Side-chain substitutions in a minibinder designed against a Burkholderia phage tail assembly protein

The starting design is a helical minibinder of 91 residues that lays its first and third helices against a largely helical surface of the target, a phage tail assembly protein from Burkholderia.

Target sequence: MALIDGVSVKLGARDFVIPPLNFKLLQTLAEPLAVVNKGGSFVSDPETRAAFVAVITACVQRNYPEVTNDDMLDLLDVSNAQAAMLALLGVSGYEAKPNGKGAAQVGESAGTASTTT

Starting design: SEKEEKKLYKGLIIFIELALNVLKSVVNQKKEEKPDSKKVKKARKKFLKSKKKLKKMADKLEKEPTSDKKMEIGLEMLEERKELFFDVMNA

Modelled complex:
């Protein structure tokens, strides 16, 4: 089974391809997103930290269903947490090809294994 | 179902709000790092304009009675957010 297209992010010693938020995740993550949105500190506020980890874990699980919340707590740290959130926000509904234009509209599909529909 | 649809649009609006809050912090940081940059000044103006536009679209989405038109507004909001994110991050 091929990975869902996304942005490659290194967390600890592992690389993850983090796909965009789908409609299911928008529904299920509304409360943790609201907690993160209150602006508490990932370092000093355990509620904000837990909500942030839950959002990242849920997105990672789209490609890596075996990754647990506890696994993500081991992988995320103060040095990579903001970069992980920025990557997630940038990939959700956004992916510009390195060509720098996006005008090469035809021929780009979800990886090399895509079908016609 | 109407319950699942309500959760979807609630999640979408909150996601947009989170993106705006994060981008506000990015714009402020870039302004501190490069106070004289025309690209940063332009990105800040775009951010303020898009934030206002997205808040109006969220109000319109909540008042819209039909599911098809709600989804259309939601997709337009996601596109506006994506363009804003690109402009701010590249400033």

All structures and outcomes described here are computational predictions, judged at the interface, and none is measured.

Along the binder's first helix, K7 and L8 lie against target Q27, with L8 also reaching target F23 and L26. Binder I14, F15, L18 and V22 cover a nonpolar patch that includes target L21, L26, L33, V36 and L89, while binder N21 and the backbone of L18 hydrogen-bond to target N37. From the third helix, M71 meets target F23, F85 meets target L89 and G90, and R81, K82 and F86 engage the target loop from S92 to Y94.

(1) The first mutant combines K7Q and R81A. Binder K7 rests on target Q27, and R81 hydrogen-bonds to the target backbone at L89 and S92. The predicted binding outcome, with the starting design as the point of comparison, is a wash. In a shifted pose, Q7 adds a hydrogen bond to the backbone of target Q27, whereas A81 makes no lasting contact. A gain and a loss may be cancelling, and the starting design remains the running best.

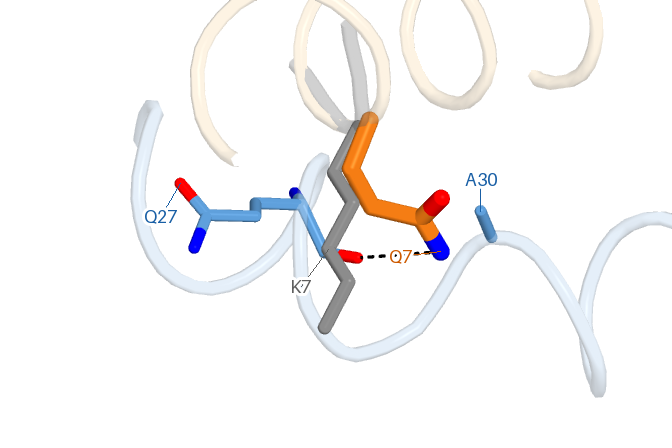
K7Q beside target Q27 and A30, with the earlier binder superimposed on the new pose, the old side chain gray, the new one orange and target residues blue. Each close-up shows one of several predicted models, with close polar atoms joined by dashes; some don't hold up in repeat predictions, and the text doesn't count them.

(2) L12A and I14V shorten two side chains of the first helix. L12 only grazes target L26, while I14 sits on target A30, L33 and A34. It would seem that the pair leaves predicted affinity about where it was. V14 keeps target L33 and A34 but not A30, A12 still grazes target L26, and the binder shifts, giving up some contact with target S92 and G93. Smaller nonpolar residues appear tolerable here, but neither is adopted.

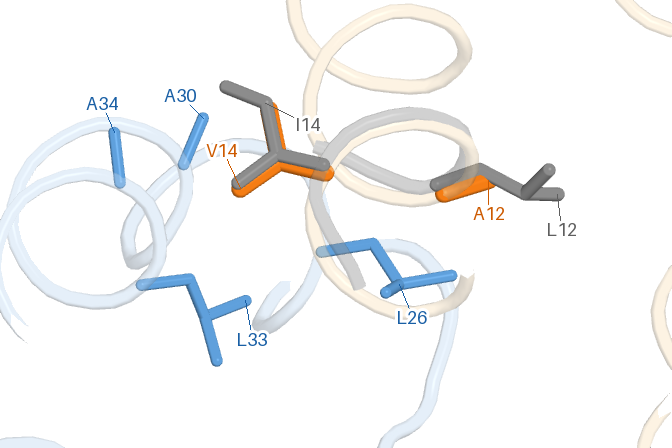
L12A and I14V near target L26, A30, L33 and A34, with the earlier binder superimposed on the new pose.

(3) L12D places a carboxylate where the leucine brushes target L26. Following this substitution, the complex is predicted to be less stable, and no reliable pose emerges. Since alanine is tolerated in the previous mutant, the likely cost is a charge in nonpolar surroundings more than the loss of bulk. L12 stays.

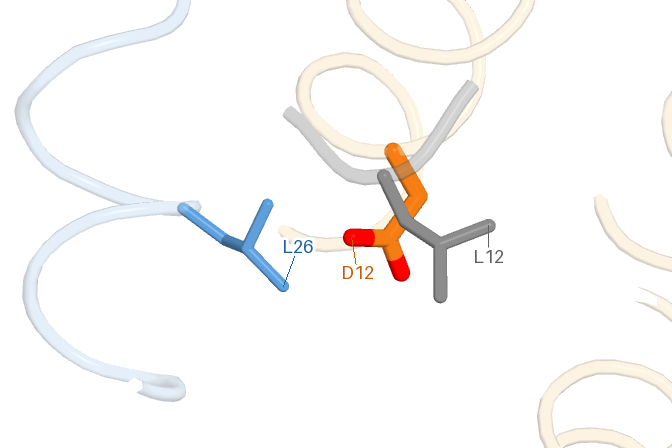
L12D near target L26, with the mutant superimposed on the earlier pose.

(4) K7Q is now made alone, replacing the lysine that rests on target Q27. With it, computed binding comes out stronger than for the running best, and the substitution is carried forward. In a shifted pose, Q7 stays on target Q27 and hydrogen-bonds to target E31, which also forms a salt bridge with binder K10. Binder L18 picks up target M85, while F86 leaves target Y94. The polar pairings with target E31 plausibly supply the gain, and comparison with the first mutant suggests that R81A offsets it there.

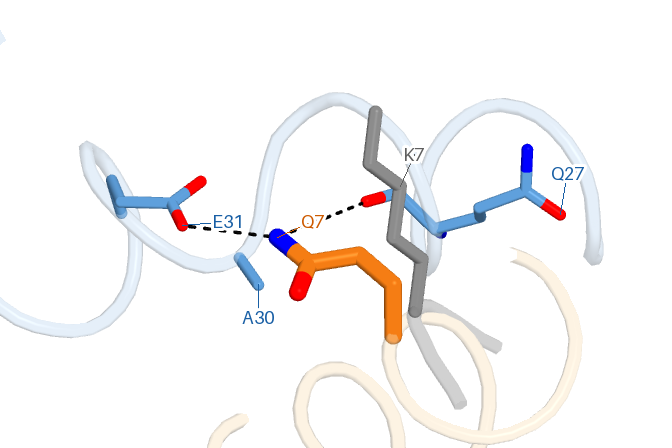
K7Q with target Q27, A30 and E31, the earlier binder superimposed on the new pose.

(5) E17S is paired with L75I. E17, in the first helix, hydrogen-bonds to target N37, and L75, in the third, skims target F23. Against the running best, the predicted binding outcome is a gain, and both are kept. S17 preserves the bond to target N37, while I75 has no persistent contact. Serine may serve the target's neutral amide without the cost of partly burying a charge, but the contacts show no clear cause, and neither substitution can be credited alone.

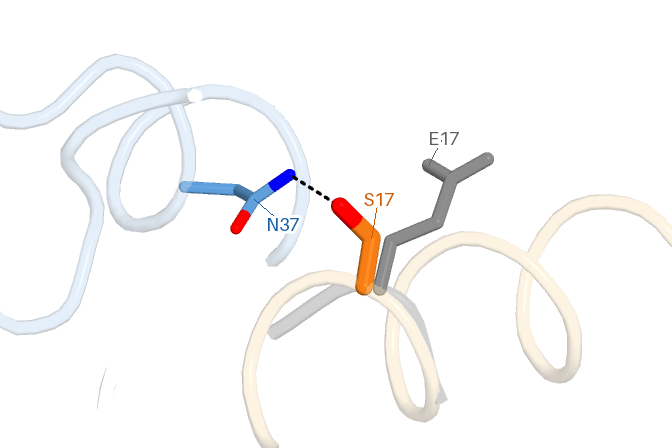
E17S beside target N37.

(6) Q7I and E33Q both fall in the first helix. Q7 touches target Q27 and bonds to target E31, whereas binder E33 has no regular partner on the target. The pair would seem to leave predicted affinity far lower, and it is set aside. I7 still touches target Q27, but its side chain cannot hydrogen-bond. The pose shifts, breaking the salt bridge from binder K10 to target E31 and drawing I14 off target A30. Losing the hold on target E31 is a likely cause, although E33Q may contribute.

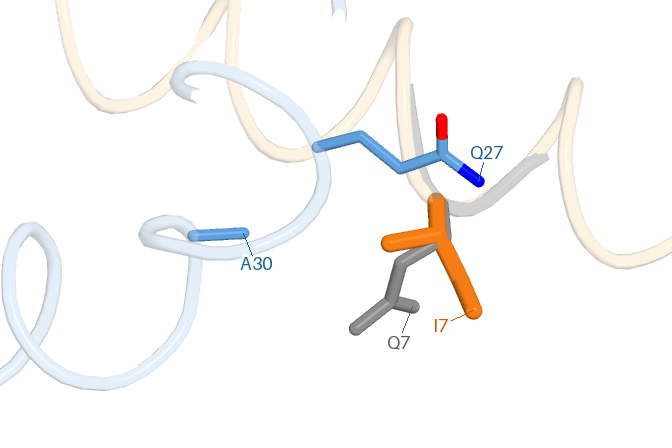
Q7I near target Q27 and A30, with the earlier binder superimposed on the new pose.

(7) K82H replaces a third-helix lysine that has no lasting target contact in the running best. Following the substitution, the modelled complex is less stable, so K82 remains. In a shifted pose, H82 lies against target G93 and Y94 and hydrogen-bonds to their backbone, and binder F15 reaches target S92. These added contacts do not explain the loss, and they caution against reading more contact as a better design.

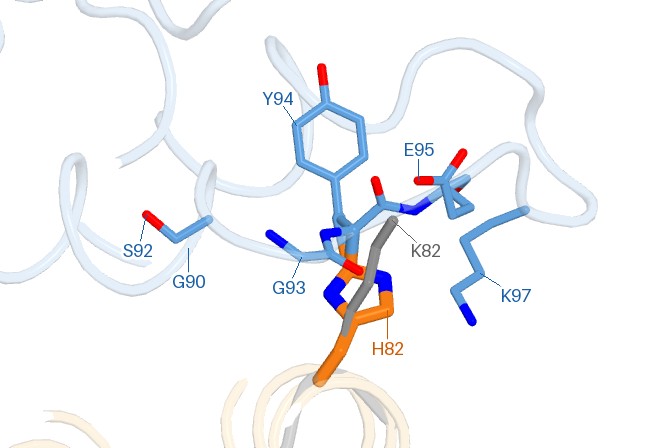
K82H near target S92, G93 and Y94, with the earlier binder superimposed on the new pose.

(8) E33P alters the first-helix glutamate that makes no sustained contact with the target. With it, predicted binding comes out far weaker than for the running best, and the mutant is dropped. It cannot be placed reliably on the target. Proline lacks the backbone amide hydrogen that a helix uses, so the damage probably arises in the binder's own fold.

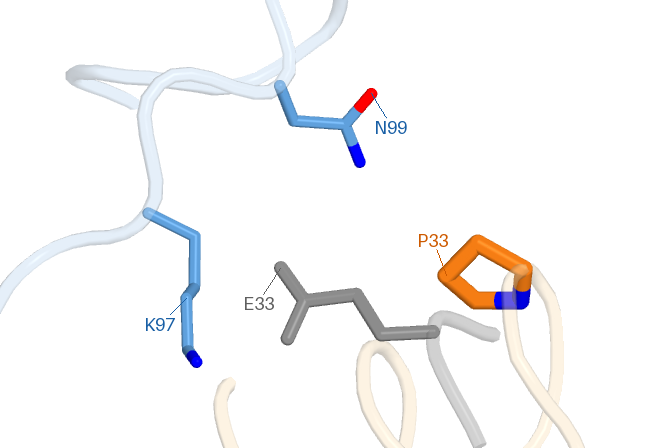
E33P with target K97 and N99, the mutant superimposed on the earlier pose.

(9) F15W enlarges the first-helix ring seated among target L21, L26 and L89. The computed binding outcome, relative to the running best, is a loss, and F15 is retained. W15 keeps those partners and adds target L33 and L88, while binder L18 loses target M85. The indole may fit this leucine-lined site less comfortably than a phenyl ring, though the contacts alone do not establish this.

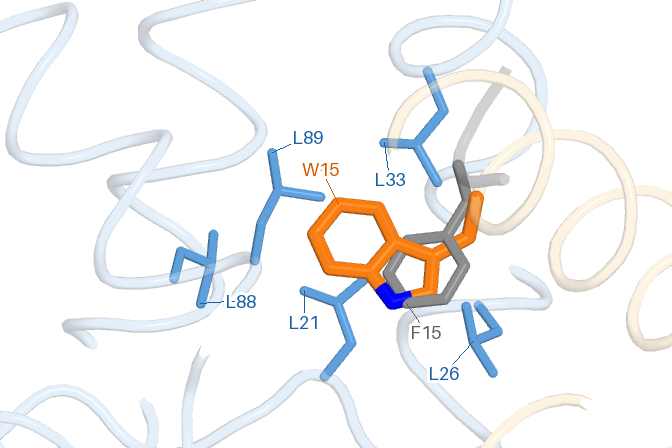
F15W among target L21, L26, L33, L88 and L89.

(10) N21H changes a first-helix asparagine that hydrogen-bonds to target N37. It would seem that this leaves modelled affinity much lower, so N21 stays. H21 still bonds to target N37, and binder I14 trades target A30 for N37. So small a rearrangement hardly accounts for the loss, although the larger ring may make the same bond with poorer geometry.

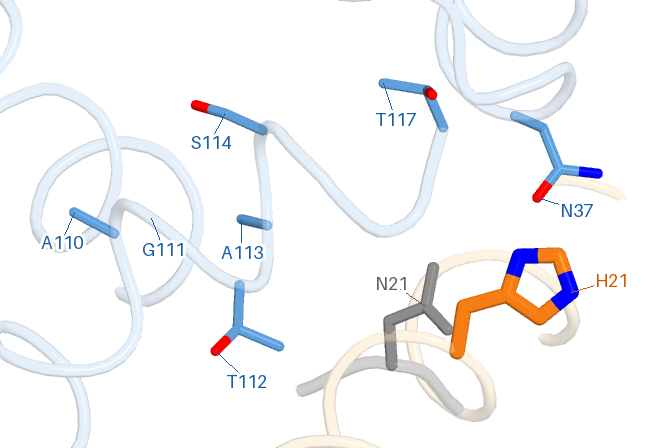
N21H with target N37 and target residues A110 to S114.

(11) Q7H and S17M replace the binder's hydrogen-bonding partners for target E31 and N37, respectively. Following these substitutions, the complex is expected to be far less stable, and neither is kept. There is no dependable pose from which to read contacts. Methionine lacks the serine hydroxyl, and histidine may not match the reach of glutamine, so either or both could be responsible.

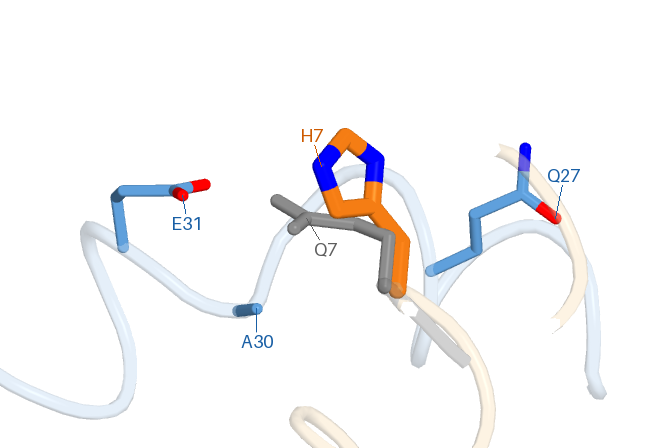
Q7H near target Q27, A30 and E31, with the mutant superimposed on the earlier pose.

(12) K24R accompanies R81T. K24, in the first helix, has no stable target contact, while R81 bonds to the backbone of target L89. With the pair, predicted binding comes out weaker than for the running best, which stands. Neither new residue engages the target. Threonine is probably too short to replace the arginine, in keeping with the cost inferred for R81A, although K24R is not tested separately.

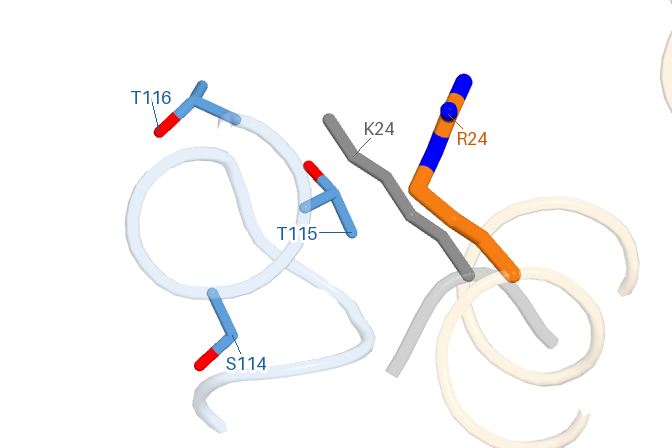
K24R near target S114, T115 and T116.

(13) A19T and N28K alter the first helix, where A19 lightly touches target L89 and N28 has no consistent target partner. The predicted binding outcome is a gain, and this mutant becomes the running best. T19 remains marginal to target L89, K28 makes no lasting contact, and a shift in pose takes binder L18 off target M85. The contacts leave the gain unexplained, and it belongs to the pair jointly.

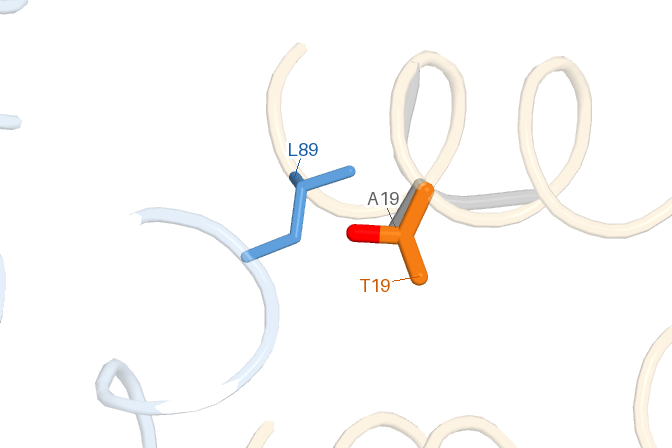
A19T beside target L89, with the earlier binder superimposed on the new pose.

(14) K10H is combined with F15M. K10 lies on target A30 and forms the salt bridge with target E31, and F15 sits among target L21, L26 and L89. The pair appears to leave computed affinity far lower and is discarded. H10 merely grazes target A30, and M15 no longer reaches target L89. Binder Q7 loses its bond to target E31 and E4 leaves target Q27, though L8 gains target L26. Weakening of both the polar and the nonpolar contacts probably contributes, in unknown proportions.

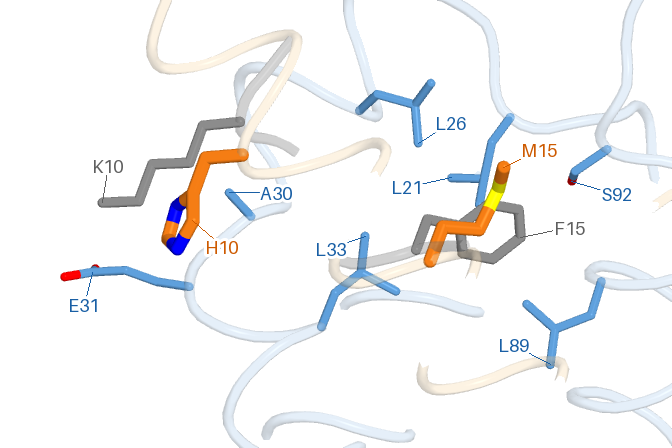
K10H and F15M with target L21, L26, A30, E31 and L89.

(15) L48K changes a leucine of the second helix, away from the interface. Following it, the complex is predicted to be about equally stable, and the running best is unchanged. K48 does not engage the target either, which presumably explains the indifference.

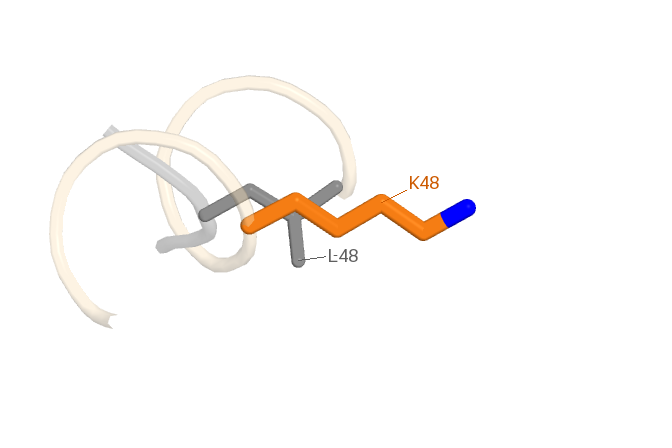
L48K, with no target residue near enough to be drawn.

(16) L18N is made together with E83Y. L18 lies against target V36, N37 and L89, and its backbone bonds to N37, while E83, in the third helix, has no sustained contact. With these substitutions, modelled binding comes out far weaker than for the running best, and both are rejected. N18 keeps target N37 and bonds to the backbone of target L33 but gives up V36 and L89. Y83 finds no partner, and binder K10 and K82 lose target A30 and G93, respectively. The likeliest reading is that a hydrogen bond cannot repay the lost nonpolar packing, though E83Y may share the cost.

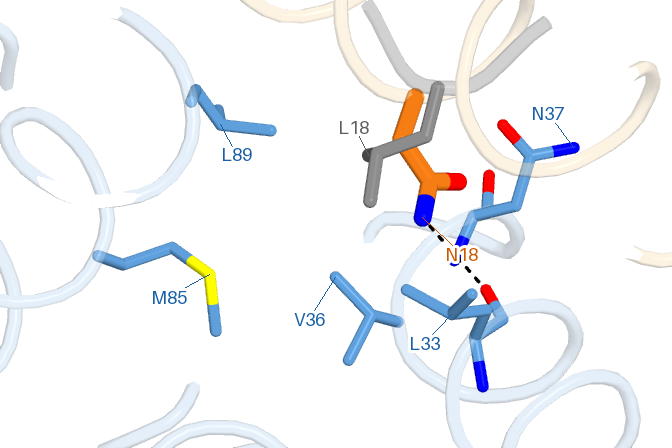
L18N among target L33, V36, N37, M85 and L89.

(17) L8K and I14W replace the leucine on target F23 and the isoleucine on target A30, L33 and A34. The predicted binding outcome, against the running best, is a large loss, and neither is adopted. K8 touches target F23 and Q27, and W14 exchanges target A30 for N37. Binder L12 gains target L26, and I75 and L78 gain target F23, but binder E4, K10 and S17 lose their links to target Q27, E31 and N37, respectively. The bulky indole may displace these neighbours, and lysine may be ill suited to the nonpolar ring of target F23; the two effects cannot be separated.

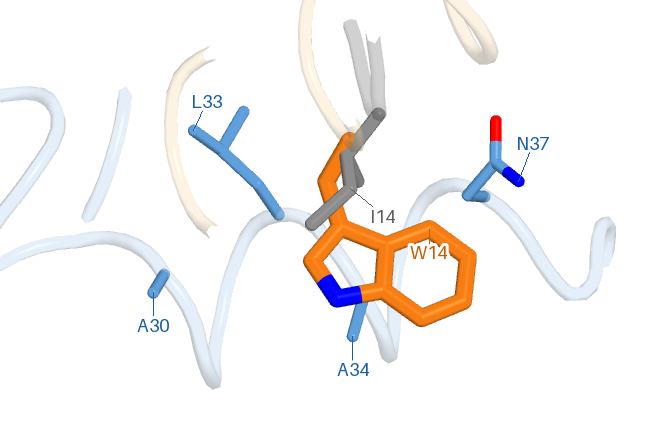
I14W near target A30, L33, A34 and N37.

The best design overall is mutant 13, which carries K7Q, E17S, A19T, N28K and L75I. It is predicted to bind far better than the starting design, and its interface is modelled with confidence.

Final design: SEKEEKQLYKGLIIFISLTLNVLKSVVKQKKEEKPDSKKVKKARKKFLKSKKKLKKMADKLEKEPTSDKKMEIGIEMLEERKELFFDVMNA

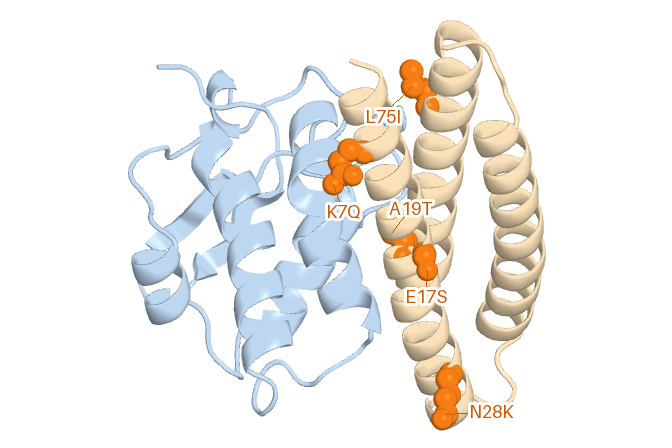
The final complex, with the target pale blue, the binder pale orange and the side chains that differ from the start as orange spheres.

Against this target, the predictions favor a nonpolar core of moderately sized side chains. Binder I14 covers target A30, L33 and A34, F15 sits among target L21, L26 and L89, and L18, V22 and F85 also close around target L89, while L8 and M71 cover target F23. Phenylalanine is preferred to tryptophan at binder position 15, and paired substitutions suggest leucine at 18 and a compact branched residue at 14. Around this core, the favored polar groups are Q7 and K10 facing target E31, the small neutral S17 and N21 facing target N37, and R81, long enough to reach the target backbone at L89 and S92.

The predictions disfavor aspartate at binder position 12, histidine at 21 or 82, and proline at 33. Less directly, since the evidence comes from pairs, they argue against giving up the bonds to target E31, shortening R81, or putting polar residues at 8 and 18. Nor do they reward extra contact in itself: the substitutions carried forward are mostly modest ones that leave the core and its polar anchors in place.